# A nanobody interface on a DUF2141 domain

A leucine in one of the target's loops is the most distinctive residue of this site, since all three complementarity-determining regions (CDRs) of the starting nanobody converge on it. The target is a DUF2141 domain-containing protein from Bacteroidota. Every structure and every effect on binding described here comes from computation, and none has been measured.

Target sequence: MKKLSVILSLIACGLGAQSQDLEVVIKNIQNNKGSILVGLFTSKDSFMKEDFRSEKVKASGSEVIVTFRNLPKGDYAISIIHDEDENGEIDSNLFGIPKEGFGFGNDAMGTFGPPSFDKAKISFMGTKKTEVVNLRYM

Starting nanobody: EVQLVESGGGLVQPGGSLRLSCAASGGTSRSRIMGWFRQAPGKEREFVAAIDFSNSDTAYADSVKGRFTISADNSKNTAYLQMNSLKPEDTAVYYCAKQRNGGYNDWGQGTLVTVSS

Backbone model:
């Protein structure tokens, strides 16, 4: 008799039914040129190299909110760039100091570049969560 | 991902010279900025020099200005650090780094420079 057929698709469908959101509140926006780019990274090896997800919103007011919907449970490092000229990358001086606004999860900072993945990461437990990140302009 | 391969480190007497090379390959970043950093035993990593391949702009730490010269070969995607008038305090592991996404996010393995009698 064929008993295995019962468990096939239903388990997979059930995994995709829950919507879980991470809100990222970006504060201290000092001008409204261009866009705010928010990237999520899932590992040390991918951090600042290959984002898992990214979102882009128009710079507006002194703060904006970016929502990552249906985000799987896990650890995520957060990187934020105020891309004022909309060239898709942040410009920095020769010392590695961004010329435009930037921020990271936990308001972490690095010395000659971004902070470590571990300092910038938050834990998303599969329930709605809000993370506040304050932009810095150097 | 970019790969950075340093070479040219070694042992040299005070007053001597060395030339470090860093060849870059791969990667997709638009940034054309590469730099040299160093870390002496028990000390924090510090900036040494940087160059923008696109316009040849350079910057130097005060401690090396006038003694070190950074240069670039666009055709080989390689940065060079000419180190003259070397002093014992220049002893360190020298790291090549390349900017991506607004910071020095890609690093080589480092090459040891020892300045000793």
């Amino acid at each position: 008799m064929k008993k295995l057929s019962v468990i096939l698709s239903l388990i997979a469908c059930g995994l995709g039914a829950q919507s879980q959101d991470l809100e990222v509140v970006i504060k201290n926006i000092q001008n409204n040129k261009g866009s705010i780019l928010v990237g999520l990274f899932t590992s040390k090896d991918s951090f600042m190299k290959e984002d898992f997800r990214s979102e882009k919103v128009k710079a507006s007011g002194s703060e904006v909110i970016v929502t990552f919907r249906n985000l799987p449970k896990g650890d995520y490092a957060i990187s934020i760039i105020h891309d004022e000229d909309e060239n898709g990358e942040i410009d920095s001086n020769l010392f590695g100091i961004p010329k435009e606004g930037f921020g990271f999860g936990n308001d972490a900072m690095g010395t000659f570049g971004p902070p470590s993945f571990d300092k910038a990461k938050i834990s998303f437990m599969g329930t709605k969560k809000t993370e506040v990140v304050n932009l810095r302009y150097m | 991902e970019v790969q950075l391969v340093e070479s040219g480190g070694g042992l040299v007497q005070p007053g001597g010279s060395l030339r470090l090379s860093c060849a870059a390959s791969g990667g997709t970043s638009r940034s054309r900025i590469m730099g040299w950093f160093r870390q002496a035993p028990g000390k924090e990593r510090e900036f040494v020099a940087a160059i923008d391949f696109s316009n040849s702009d350079t910057a130097y730490a005060d401690s090396v200005k006038g003694r070190f010269t950074i240069s670039a070969d666009n055709s080989k995607n390689t940065a060079y650090l000419q180190m003259n008038s070397l002093k014992p305090e220049d002893t360190a592991v020298y790291y090549c780094a390349k900017q991506r996404n607004g910071g020095y996010n890609d690093w080589g393995q480092g090459t040891l420079v020892t300045v000793s009698s």

Numbering runs sequentially along each chain and follows no antibody scheme. The leucine is target L94, which lies against binder I33, A50, A59 and Y104. Framework residues F37 and R45 meet target F112, and framework F47 meets target F95. CDR1 hydrogen-bonds to target E89, while CDR3 reaches target M48, K49, P114 and the stretch from S92 to G96.

All mutations are in the binder. Each mutant is made from, and compared with, the current lead, meaning the best design up to that point.

## CDR3 near target M48 and K49

The first mutant combines R to Q at position 100 with G to W at position 103, and the pair is predicted to strengthen binding. R100 hydrogen-bonds to the backbone of target M48 and rests on K49, whereas Q100 makes no lasting contact. G103 only skims the target, but W103 packs against target M48, I90, P98, F102, F104, G113 and P114. Nearby, binder N105 leaves P114 for hydrogen bonds with M48 and K49. Burying an indole ring in this hydrophobic pocket is a plausible source of the gain, although the mutations are not tested separately. Both pass into the current lead.

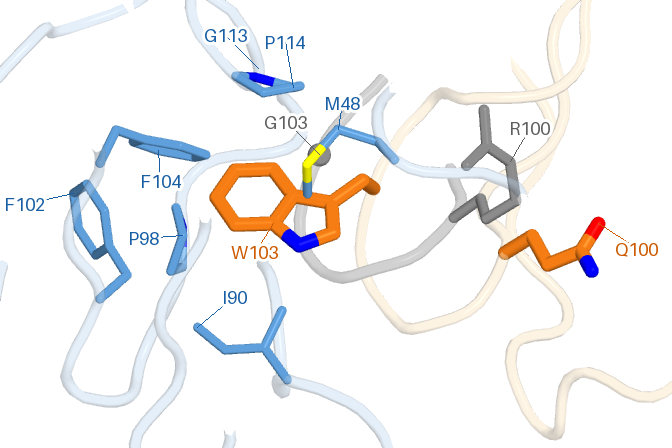
R to Q at position 100 and G to W at position 103, with target M48, I90, P98, F102, F104, G113 and P114; old side chains are gray, new ones orange and target residues blue. Dashes in these pictures mark polar contacts in a single prediction; the text counts only contacts that most of the models share.

With D to L at position 106, computed binding stays about level. The aspartate only brushes target K49, and the leucine finds no steady partner. Hydrogen bonds from CDR1 to target E89 and from binder N105 to the M48 backbone disappear at no evident net cost. The current lead keeps D106.

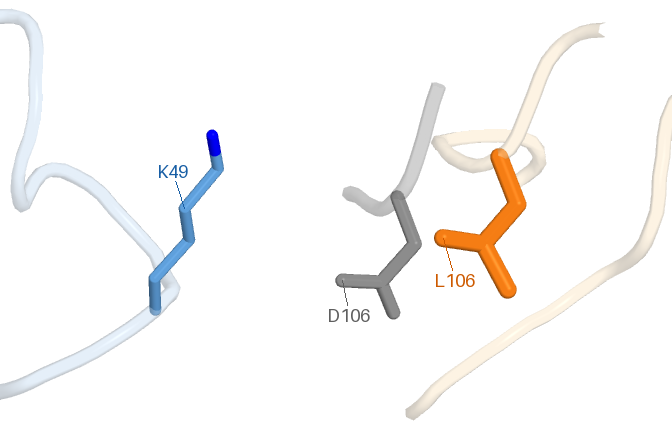
D to L at position 106, beside target K49.

N to L at position 105 is predicted to be helpful. The asparagine hydrogen-bonds to target M48 and K49 and packs against both. Leucine gives up those bonds but keeps the packing and extends it to P114. Binder N101 leaves target E89 and takes over the bond to the M48 backbone, while CDR1 loses its hydrogen bonds to E89. Methionine, proline and the hydrocarbon stem of lysine offer a largely nonpolar surface, which probably suits leucine better than an amide. L105 joins the current lead.

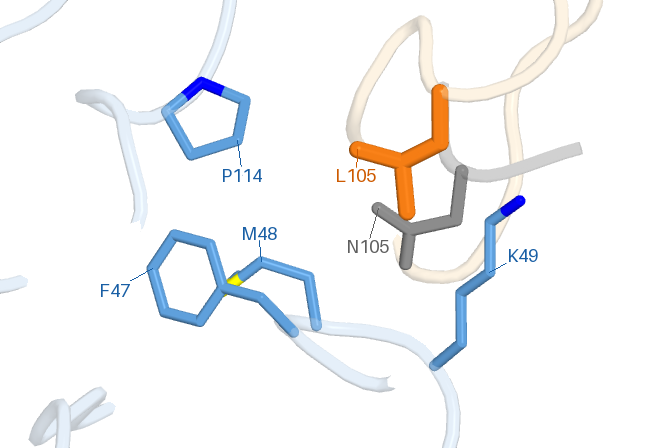
N to L at position 105, with target F47, M48, K49 and P114.

## The middle of CDR3 and the target loops

Computed binding falls sharply with Y to T at position 104. The tyrosine hydrogen-bonds to the backbone of target L94 and lies against F95 and G96. The mutant has no reliably modelled pose, so its contacts are unknown. Threonine retains a hydroxyl, but presumably lacks the reach and flat surface of the aromatic ring. Y104 stays.

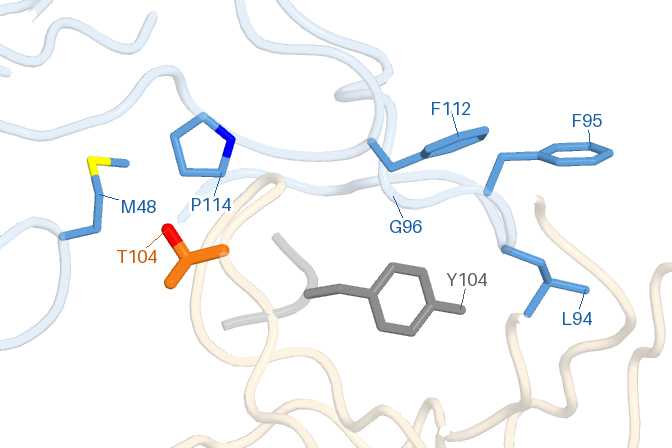
Y to T at position 104, laid onto the earlier design's pose, with target M48, L94, F95, G96, F112 and P114.

N to T at position 101 is predicted to weaken binding greatly. In the current lead, this asparagine supplies the hydrogen bond to the backbone of target M48, and with threonine the complex cannot be modelled with confidence. A shorter, branched side chain may miss that bond or disturb the shape of CDR3. The mutation is dropped.

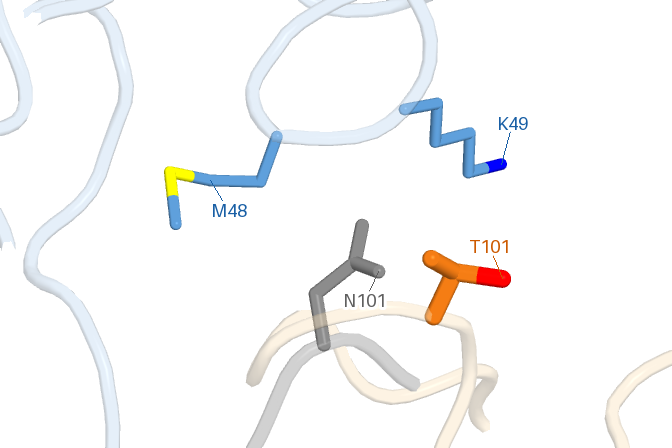
N to T at position 101, near target M48 and K49.

For G to L at position 102, the prediction is a large loss of binding. The glycine hydrogen-bonds through its backbone to target S92, while the leucine mutant has no dependable placement. Glycine allows a close approach and backbone angles that other residues resist, and either property could matter here. The current lead retains it.

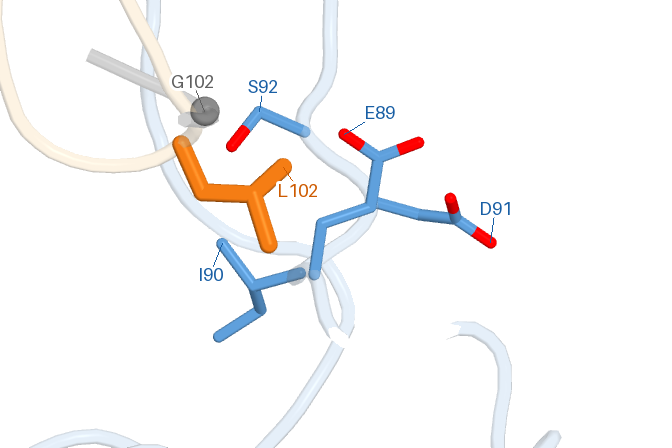
G to L at position 102, overlaid on the earlier design's pose, with target E89, I90, D91 and S92.

Pairing N to S at position 101 with G to D at position 102 is predicted to be very harmful. The original residues bond to target M48 and S92 respectively, and no trustworthy pose emerges without them. Serine may be too short to replace asparagine, and aspartate adds bulk and negative charge near target E89 and D91. The blame cannot be divided between the mutations, and neither is kept.

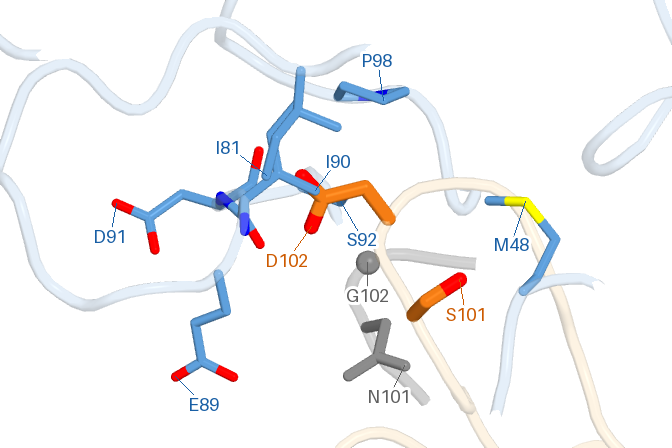
N to S at position 101 and G to D at position 102, placed on the earlier design's pose, with target M48, I81, E89, I90, D91, S92 and P98.

## CDR2 beside target L94

A to G at position 59 is predicted to be harmless, though it brings no gain. The alanine packs against target L94 and F95, whereas glycine merely grazes L94. The methyl group therefore seems to contribute little, and A59 remains in the current lead.

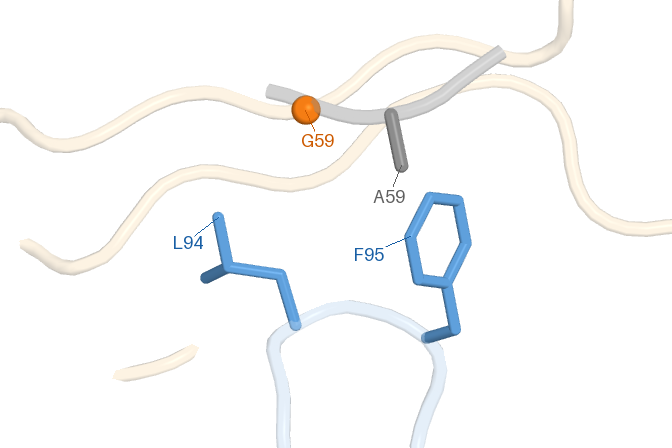
A to G at position 59, facing target L94 and F95.

D to V at position 57 leaves computed binding essentially unchanged. Aspartate and valine both make only glancing contact with target L94. A nonpolar side chain apparently gains nothing at this distance, and the mutation is not adopted.

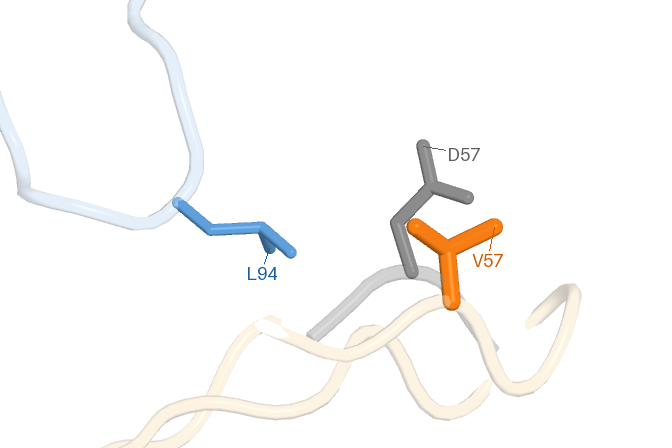
D to V at position 57, near target L94.

## CDR3 from target P114 to S92

Computed binding goes down with L to K at position 105. Leucine packs against target M48, K49 and P114, while lysine contacts only M48, adding a hydrogen bond to its backbone. Binder N101 loses its own bond there and touches target E89 instead. A salt bridge from binder D106 to target K49 also breaks, and binder E1 forms one in its place. As with asparagine, a hydrogen bond at position 105 appears to be worth less than nonpolar packing, and a positive charge near K49 may add to the cost. L105 is retained.

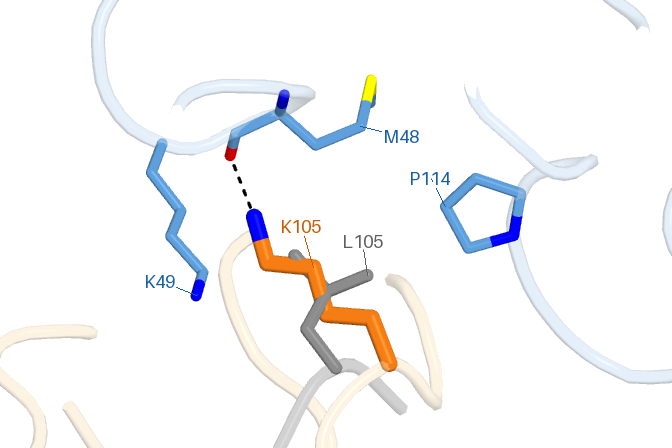
L to K at position 105, with target M48, K49 and P114.

G to H at position 102, together with L to Y at position 105, is predicted to weaken binding severely. The glycine bonds to target S92 and the leucine covers M48, K49 and P114, but the contacts of their replacements cannot be read because the pose is uncertain. Histidine alone might account for the result, given the earlier leucine at position 102, so little can be concluded about tyrosine at 105. Both are discarded.

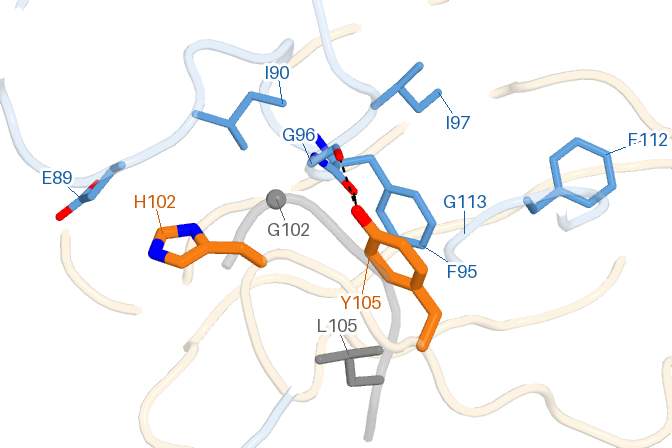
G to H at position 102 and L to Y at position 105, with target E89, I90, F95, G96, I97, F112 and G113.

A mutant carrying Q to Y at position 100 and W to S at position 103 shows a steep drop in computed binding. Q100 has only slight contact with target K49, whereas W103 fills the pocket that includes P98, F102 and F104. The mutant yields no credible pose. Emptying the pocket is the likelier cause, although an effect of the tyrosine cannot be excluded. The current lead is unchanged.

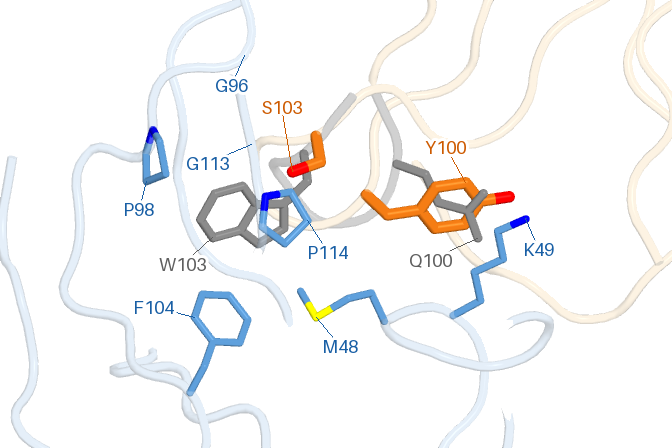
Q to Y at position 100 and W to S at position 103, with target M48, K49, G96, P98, F104, G113 and P114.

Q to K at position 99 is predicted to strengthen binding. Glutamine hydrogen-bonds to the backbone of target N93. Lysine keeps that partner and also bonds to the backbone and side chain of S92. Its long chain ends in an ammonium group, which seems well suited to donating hydrogen bonds to this cluster of oxygens. Around it, binder G102 gains a backbone bond to target E89, binder F47 packs on L94 and Q100 settles against K49, while Y104 loses contact with F95. K99 enters the current lead.

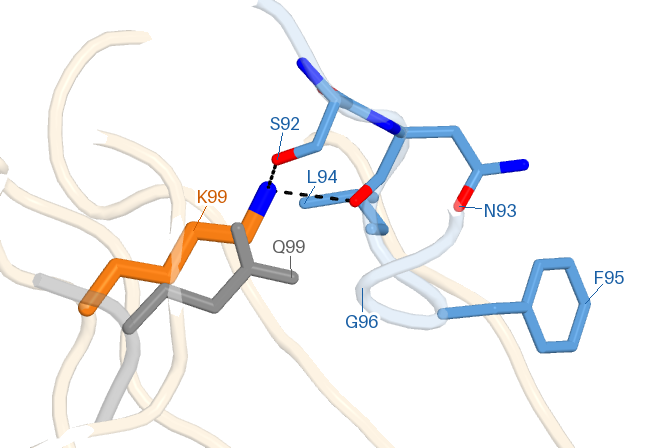
Q to K at position 99, with target S92, N93, L94, F95 and G96.

## CDR2 and CDR3 around target L94

A to M at position 59, in CDR2, is predicted to be strongly harmful. Methionine touches target L94 and F95 just as alanine does, but binder F47 no longer packs on L94. These contacts do not fully explain so large an effect. Since glycine is tolerated, crowding is a reasonable inference, and alanine is kept.

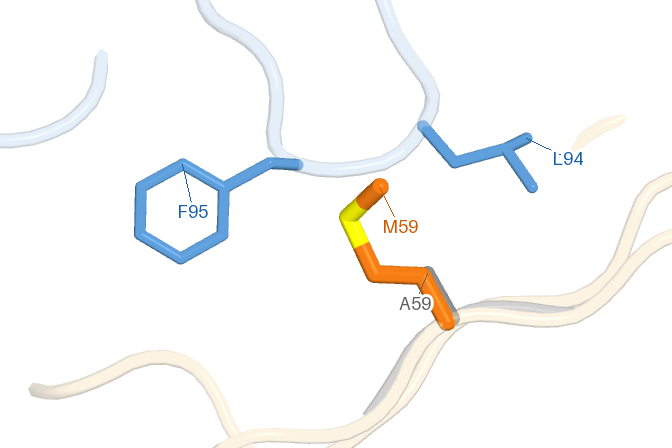
A to M at position 59, against target L94 and F95.

With Y to D at position 104, in CDR3, computed binding drops steeply. Tyrosine bonds to the backbone of target L94 and packs on G96, while the aspartate mutant cannot be placed reliably. Like threonine, aspartate is short and has no ring, which suggests that polarity alone cannot substitute for the shape of tyrosine. The current lead keeps Y104.

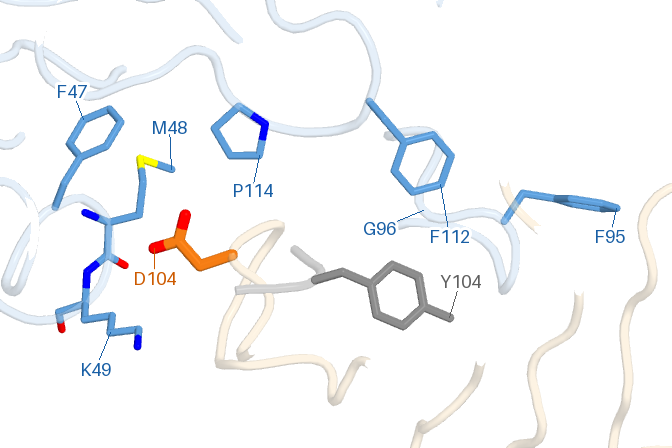
Y to D at position 104, superposed on the earlier design's pose, with target F47, M48, K49, F95, G96, F112 and P114.

D to L at position 52, in CDR2, is predicted to weaken binding substantially. Both side chains make only marginal contact with target L94, so the contacts offer no explanation. The aspartate may help to shape the binder's own loop, but this is conjecture. The mutation is not carried forward.

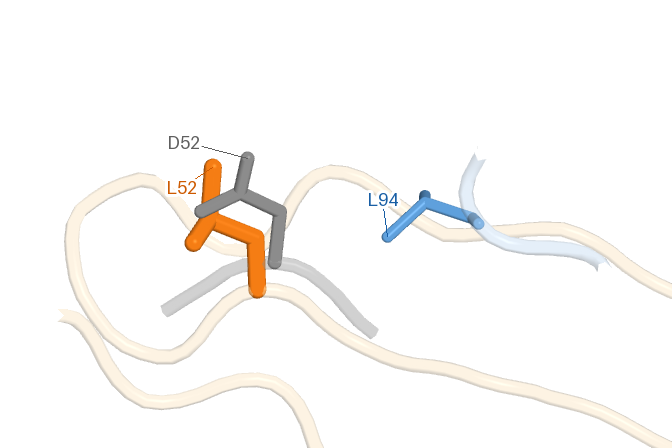
D to L at position 52, near target L94.

## The complete interface

The best design overall carries Q to K at position 99, R to Q at position 100, G to W at position 103 and N to L at position 105, all in CDR3. Its predicted binding is far stronger than that of the starting nanobody, although the modelled interface is only moderately confident.

Final nanobody: EVQLVESGGGLVQPGGSLRLSCAASGGTSRSRIMGWFRQAPGKEREFVAAIDFSNSDTAYADSVKGRFTISADNSKNTAYLQMNSLKPEDTAVYYCAKKQNGWYLDWGQGTLVTVSS

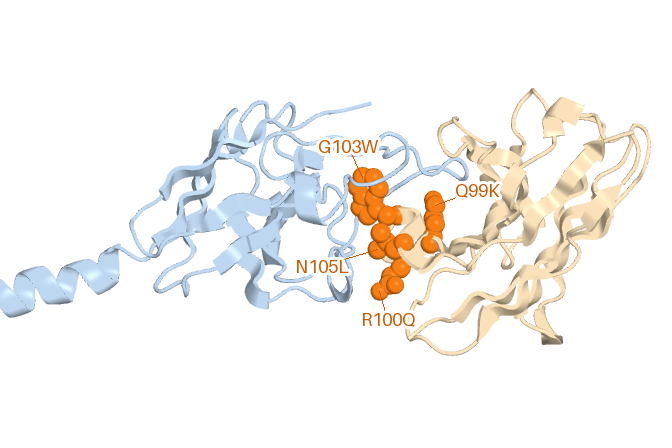
The whole final complex, with the target in pale blue, the binder in pale orange and the side chains that differ from the start as orange spheres.

## What the target wants from a binder

The predictions favor an interface carried by CDR3. Binder position 103 appears to want a large aromatic side chain for the pocket lined by target M48, I90, P98, F102, F104, G113 and P114, although tryptophan is only ever assessed alongside a mutation at position 100. Position 105 favors nonpolar leucine against target M48, K49 and P114, and position 104 favors tyrosine, which reaches the L94 backbone while lying on G96.

The favored polar contacts are mostly with the target's backbone. Lysine at position 99 bonds to S92 and N93, asparagine at 101 to M48, and the backbone of glycine at 102 to E89 and S92. Outside CDR3, the nonpolar binder residues I33, F47, A50 and A59 surround target L94, and F37 meets F112, though among these only position 59 is varied.

The predictions argue against any side chain at position 102, shorter replacements at 101 or 104, lysine at 105, bulk at 59 and leucine at 52. Nonpolar substitutions at the peripheral positions 57 and 106 bring no computed benefit, so added hydrophobicity seems to pay only where the side chain has both room to fit and a nonpolar surface to cover.